The starting design is a 123-residue nanobody set against FeoA, an Fe2+ transport system protein from Gammaproteobacteria. Every structure and binding outcome here is a computed prediction, not a laboratory measurement.

Target: MTQTASLWNVTKGGKATVQSFVGISAIYLQRMREIGIDVGAEIICVNRPPFSAPRQFQICDGVFSLDKSIASSIQVSYA

Starting nanobody: QVQLQESGGGLVQAGDSLRLSCAASGRDIDYYTMGWFRQAPGKEREFVAASGFSPYYADSVKGRFTISRNNAKNTVYLQMNSLKPEDTAVYYCVAVDIFKATNYGSESEYEYWGQGTQVTVSS

Predicted starting complex, target first:
């Protein structure tokens, strides 16, 4: 069973798989692919600071900060 | 590594507008969260604005200042409208990797700093 959500809404400790991108500029899509974010990538939400501050995600061996606008543009699924 | 050069500061009167520019060299600005801090005489440096994937503003400048980018010129701008004497400060262009900024308001988050440009607003 698969549910689809935006990456922004994944809870702390939540693990999700990238399904698609909505409304991301080509430049920023290239930057995300360079750190391993593409369709099929697994992402774990590791920190959700309050007040809509950038949230931290583990992708491969790295931890990266994504703000609400870019994380909301990434559609994910989780089991 | 990126180098930052501010320009566009000067002396203006209250109510005037001024646009600051920050020319970046060494690397494309689309790798960075770009921003502005300011420091008035005798005060600590204060966050003004940042542009990561989207813009963020200090409450004191919201609605009056606009941060923007021109990727073709590798330049970031701060459009400052309705200037007040309390906006008088040295304004610094700042940068940090776009995937590393966690607190835009903290000066310790920013790895690269320009030399600053003076803005003076007379009443």
């Amino acid at each position: 069973m698969t549910q689809t959500a935006s990456l922004w809404n994944v809870t702390k400790g939540g693990k999700a798989t990238v399904q698609s991108f909505v409304g991301i500029s080509a430049i920023y899509l290239q930057r995300m692919r360079e750190i391993g974010i593409d369709v099929g990538a697994e992402i774990i939400c590791v920190n959700r600071p309050p007040f809509s501050a950038p949230r931290q995600f583990q992708i491969c061996d790295g931890v990266f900060s994504l703000d609400k606008s870019i994380a909301s543009s990434i559609q994910v699924s989780y089991a | 590594q990126v180098q930052l050069q501010e320009s566009g500061g000067g002396l203006v009167q209250a109510g005037d507008s001024l646009r600051l520019s920050c020319a970046a060299s060494g690397r494309d600005i689309d790798y960075y969260t770009m921003g502005w801090f300011r420091q008035a005489p005798g005060k600590e440096r204060e966050f003004v604005a940042a542009s990561g994937f989207s813009p963020y503003y200090a409450d004191s400048v919201k609605g009056r200042f606009t941060i923007s980018r021109n990727n073709a010129k590798n330049t970031v701008y701060l459009q400052m409208n309705s200037l007040k004497p309390e906006d008088t400060a040295v304004y610094y262009c700042v940068a940090v990797d776009i995937f590393k900024a966690t607190n835009y308001g903290s000066e310790s988050e920013y790895e690269y700093w320009g030399q600053g440009t003076q803005v003076t607003v007379s009443s």

Numbering runs sequentially along each chain, with no antibody scheme. In CDR1, the binder's D30 rests on target I27 and forms a salt bridge with target R31, which binder Y31 also touches. In CDR2, the G52 backbone hydrogen-bonds to target Y28, F53 lies among target Y28, L66, D67 and I70, and S54 and Y56 hydrogen-bond to target D67.

In CDR3, F99 sits between the target's helical R31, M32 and I35 and its strand residues F64 and L66, pairing backbones with target S65. Binder I98, T102 and Y104 meet target Y28, Q56 and P54, respectively. Mutations always refer to the binder, and each step is compared with the working design, the best so far.

Could you tell me whether Y56H+I98L+A101V improves affinity for the target? Yes, predicted affinity improves, and this becomes the working design. L98 keeps the contact with target Y28 and also reaches R31, perhaps because leucine branches farther from the backbone. H56 gives up tyrosine's hydrogen bond to target D67, while binder Y104 gains one. V101, like the alanine, only grazes target P54 and S65. No single mutation can take the credit.

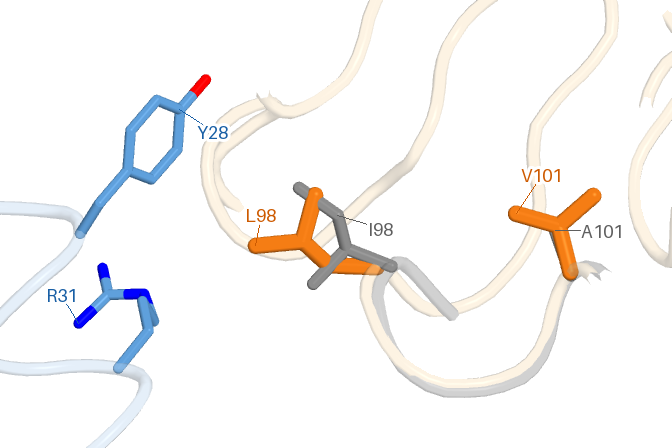
I98L and A101V near target Y28 and R31, with old side chains gray, new ones orange and target residues blue. The close-ups each come from a single predicted structure, whose polar contacts are dashed; the discussion ignores those that don't recur across predictions.

How does T102Y alter the interaction? The modelled interaction is about the same, so T102 stays. The larger ring keeps the contact with target Q56 and adds S65, to which the binder's V101 backbone now hydrogen-bonds. Extra contacts need not bring a gain.

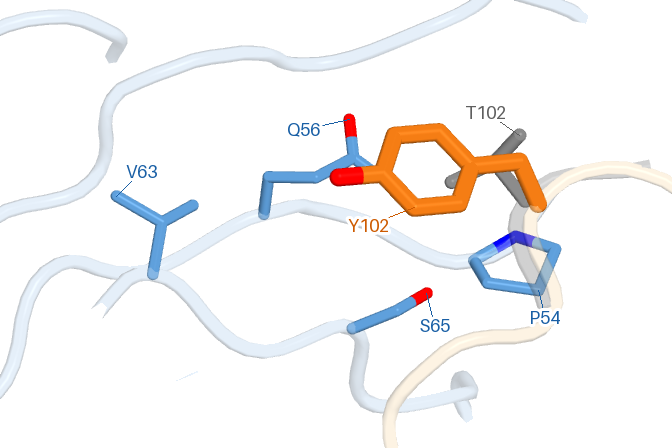
T102Y with target P54, Q56, V63 and S65.

What does G52A+T102V+Y104L do to affinity? It sharply reduces predicted affinity and is dropped. A52 keeps the backbone bond to target Y28, and V102 still meets Q56. L104 touches target P54 but has no hydroxyl to bond with D67. That loss is a plausible cause, though replacing a flexible glycine could also strain CDR2.

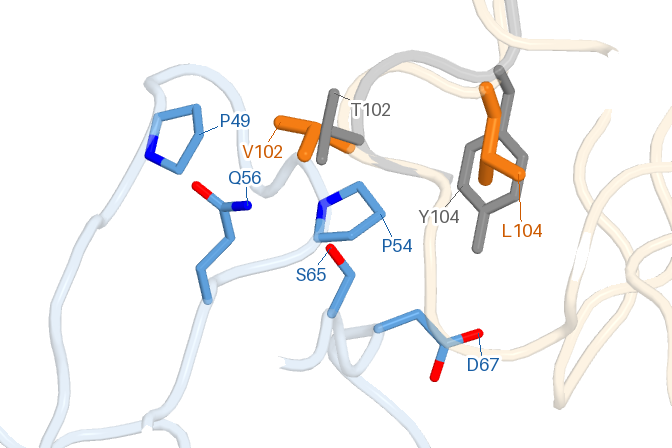
T102V and Y104L with target P54, Q56, S65 and D67.

Is Y31S+F99K+V101K a gain, a loss or a wash? A large predicted loss. The variant cannot be placed reliably, so its contacts are unknown. Lysine at 99 would bring charge into the largely greasy site by target M32, I35 and F64, and serine removes the ring that lay against target R31. Either could hurt, as could the lysine at 101.

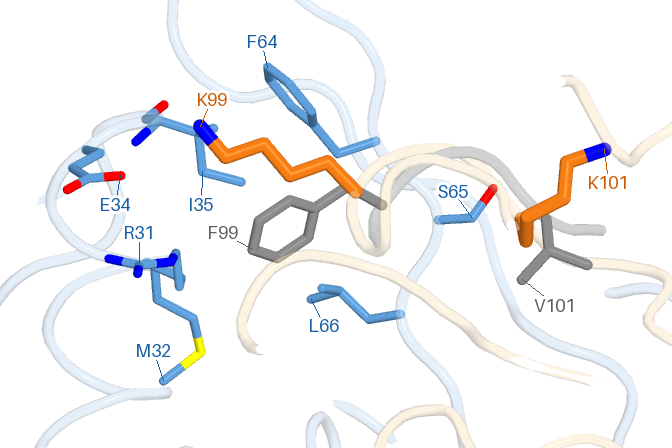
F99K and V101K laid onto the earlier pose, near target R31, M32, I35, F64 and S65.

What does K100S+T102W do to binding? It enhances predicted binding, and both mutations are carried forward. S100 only skims target S65, as the lysine did, while W102 takes over the contact with Q56. The V101 backbone bond to target S65 appears, but it also came with T102Y, without benefit. The broad indole or the removal of a charge may help; this step cannot separate them.

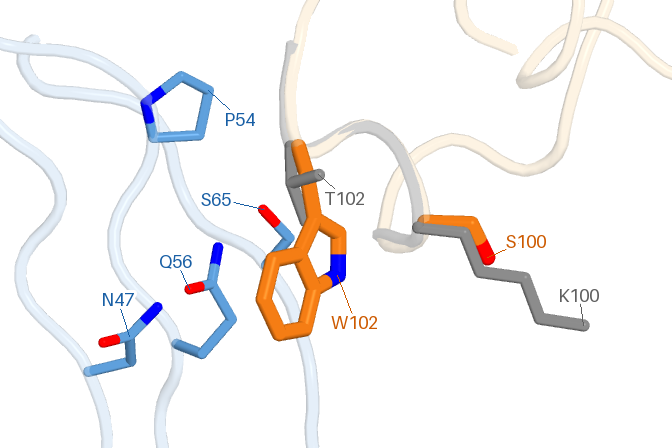
K100S and T102W with target N47, P54, Q56 and S65.

Does Y104R improve affinity? No, predicted affinity drops steeply, and no dependable binding position emerges. The tyrosine lay against target P54 and hydrogen-bonded to D67. Arginine might seem a natural partner for aspartate, but a flexible charged chain apparently cannot replace the ring and its hydroxyl.

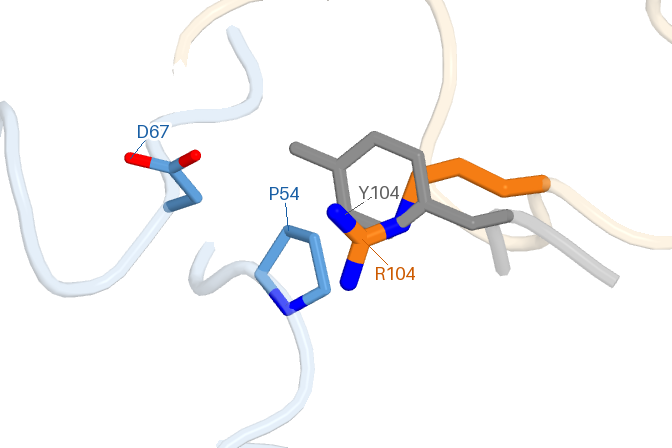
Y104R with target P54 and D67.

How does Y31D+F53Y+W102Q alter the interaction? The modelled interaction is greatly diminished, leaving the binder's placement uncertain. The rings that met target R31 and Q56 are gone, and a hydroxyl is added to the ring beside target Y28 and I70. The blame cannot be divided from this variant alone.

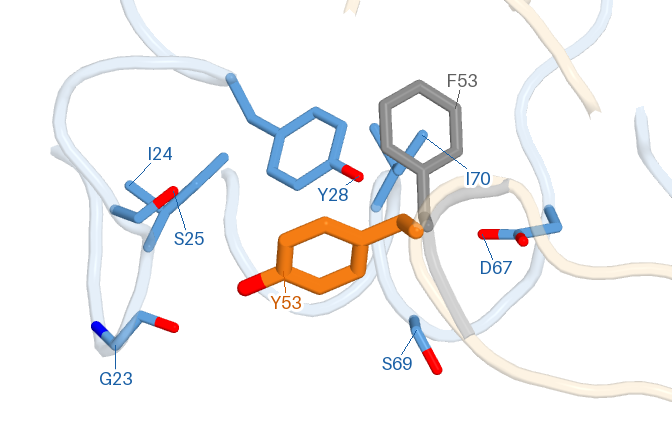
F53Y with target I24, Y28, D67, S69 and I70.

And what does P55T do to affinity? It raises predicted affinity and joins the working design. Neither residue keeps steady contact with the target. However, the binder's F53 backbone gains a hydrogen bond to target S69, and Y104 now leans against target D67. Removing proline's rigid ring may let CDR2 settle more favorably.

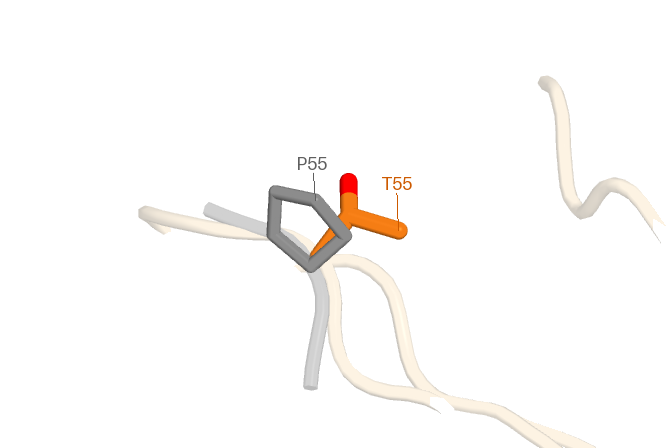
P55T, with no target residue close enough to be drawn.

Y104E: gain, loss or wash? A heavy predicted loss, with no trustworthy arrangement of the complex. Glutamate would put a negative charge beside target D67, where tyrosine supplied packing and a hydrogen bond. Since arginine also fares badly, losing the tyrosine probably matters more than the sign of the charge.

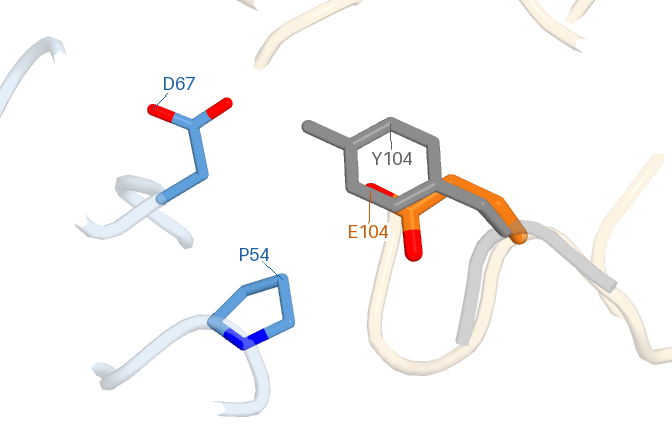
Y104E with target P54 and D67.

What happens to binding with F53I+S54I+S100Y? Predicted binding is severely impaired, and the docking is unresolved. Isoleucines replace both the flat ring beside target Y28 and I70 and the hydroxyl that bonded to target D67, while tyrosine adds bulk near S65. The CDR2 losses are likely suspects, but neither is isolated.

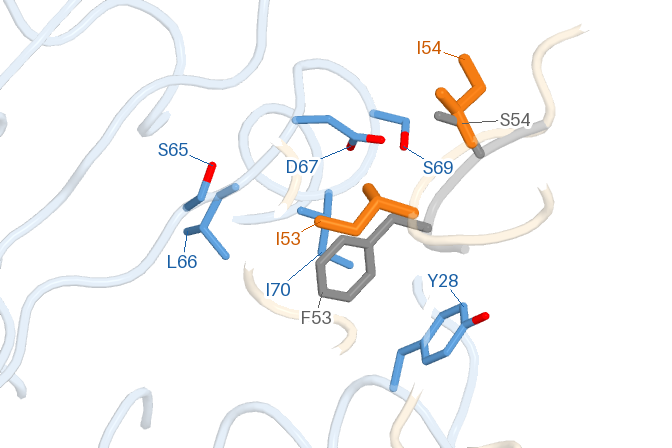
F53I and S54I laid onto the earlier pose, near target Y28, L66, D67 and I70.

Would F99I improve affinity? No, predicted affinity falls a long way, and the binder finds no convincing seat. Phenylalanine spanned target R31, M32, I35, F64 and L66. Isoleucine is also hydrophobic, but shorter and branched, which suggests that this site needs the ring's size and shape as well.

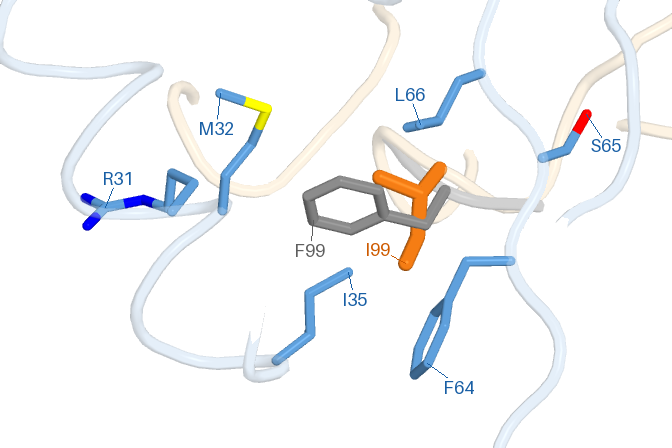
F99I laid onto the earlier pose, near target R31, M32, I35, F64 and L66.

How does F53Y by itself alter the interaction? The computed interaction is much diminished. The ring still meets target Y28 and I70, but trades L66 and D67 for I24 and S69, and its backbone bond to S69 disappears. The added hydroxyl seems to force a shift, and could account for much of the earlier loss with Y31D+F53Y+W102Q.

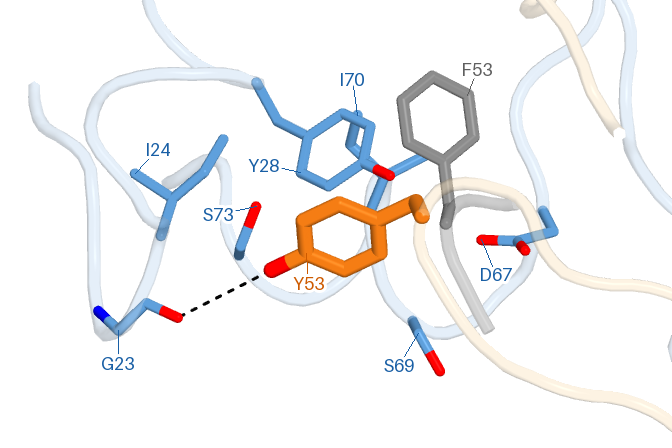
F53Y with target I24, Y28, D67, S69 and I70.

What does L98V do to affinity? It reduces predicted affinity substantially. The shorter valine loses target Y28 and only brushes R31 and S65. Binder D30 loses its salt bridge to target R31 and Y104 its packing against D67, although binder S54 gains a backbone bond to D67. Leucine's reach appears to support neighboring contacts too.

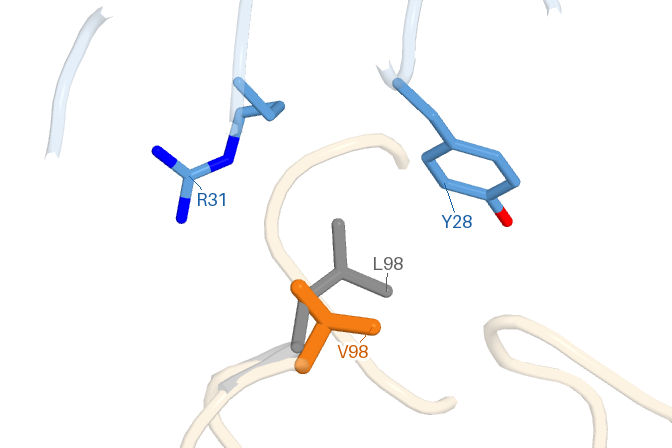
L98V with target Y28 and R31.

Is Y31K a gain, a loss or a wash? A large predicted loss, with the binding geometry left in doubt. The tyrosine lay against target R31, whereas lysine offers no ring and a like charge. Serine and aspartate here also belonged to poor variants, albeit with other mutations, so repulsion may be only part of the reason.

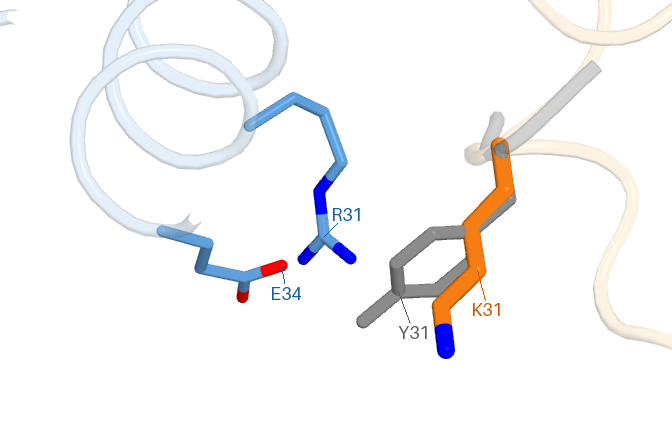
Y31K with target R31 and E34.

What does E109D do to binding? It enhances predicted binding and enters the working design. This CDR3 residue keeps its charge and becomes one carbon shorter. It has no lasting target contact before or after, so the contacts do not explain the gain.

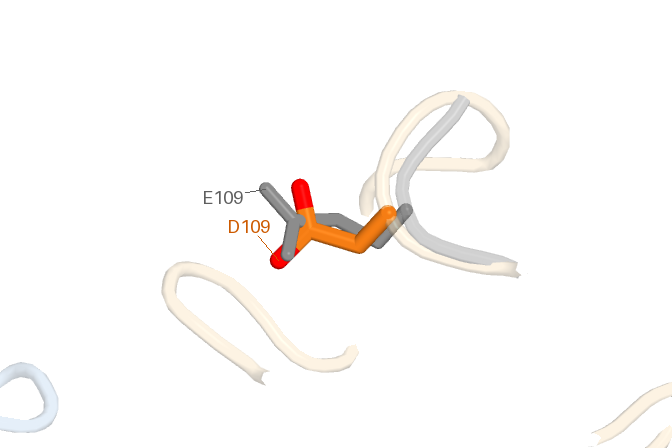
E109D, with no target residue close enough to be drawn.

Does S54P improve affinity? No, predicted affinity drops markedly, and no credible complex results. The binder's serine hydrogen-bonded to target D67. Proline has neither a hydroxyl nor a backbone NH to donate, and it may also distort the loop carrying F53.

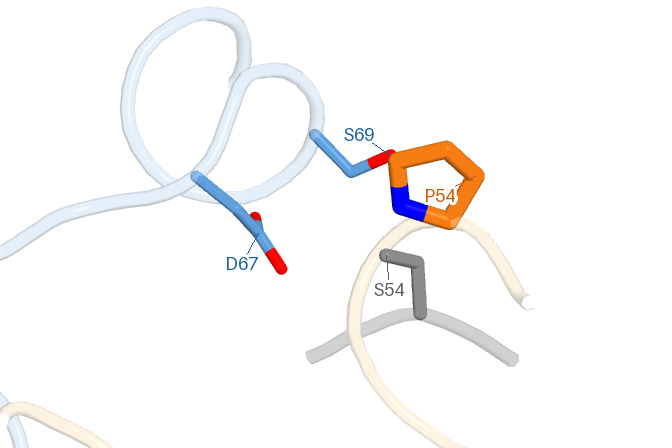
S54P with target D67 and S69.

How does D30Y+H56R+V101K alter the interaction? The modelled interaction is far weaker, and the binder's orientation is unclear. Tyrosine cannot keep aspartate's salt bridge to target R31. Arginine replaces a histidine that only grazed target D67, and lysine goes where the backbone bonded to S65. The missing bridge is a reasonable suspect, but V101K has now appeared in two poor variants.

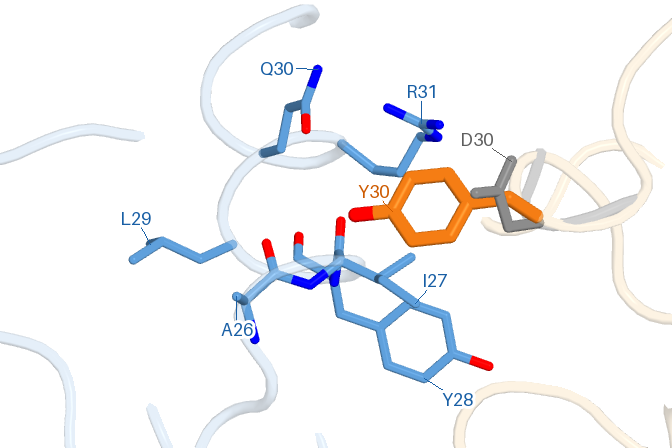
D30Y laid onto the earlier pose, near target I27, Y28 and R31.

The best design is therefore the one reached with E109D, carrying P55T+Y56H+I98L+K100S+A101V+T102W+E109D. Its predicted binding is far better than the start's, and its interface is modelled with confidence.

Final nanobody: QVQLQESGGGLVQAGDSLRLSCAASGRDIDYYTMGWFRQAPGKEREFVAASGFSTHYADSVKGRFTISRNNAKNTVYLQMNSLKPEDTAVYYCVAVDLFSVWNYGSESDYEYWGQGTQVTVSS

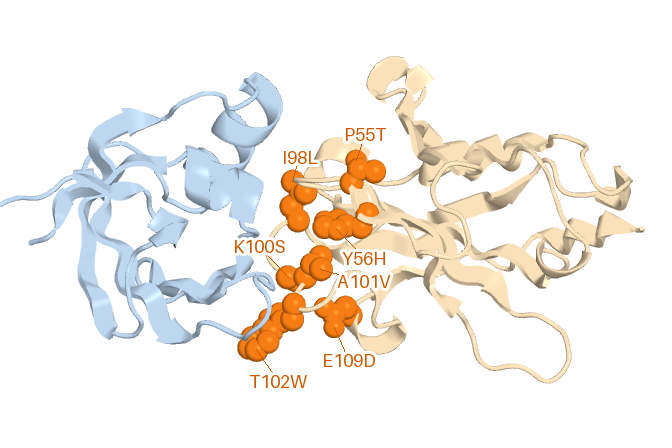
The final complex, with the target pale blue, the binder pale orange and side chains that differ from the start as orange spheres.

Against this target, the predictions favor phenylalanine at binder position 99, between the helix and strand, and at 53, beside target Y28 and I70. They favor leucine at 98, reaching target Y28 and R31, and tyrosines at 31, against target R31, and at 104, against target P54 and D67. A small hydrogen-bond donor at 54 suits target D67. Aspartate at 30, pairing with target R31, and tryptophan at 102, over Q56, belong to the best design, though neither is tested alone. Threonine at 55 and aspartate at 109 help without steady target contact.

The predictions argue against shrinking 98 or 99, adding a hydroxyl at 53, placing proline at 54, and replacing the tyrosines at 31 or 104 with charged side chains. At these interface positions, shape appears to matter enough that even a chemically similar residue can be costly.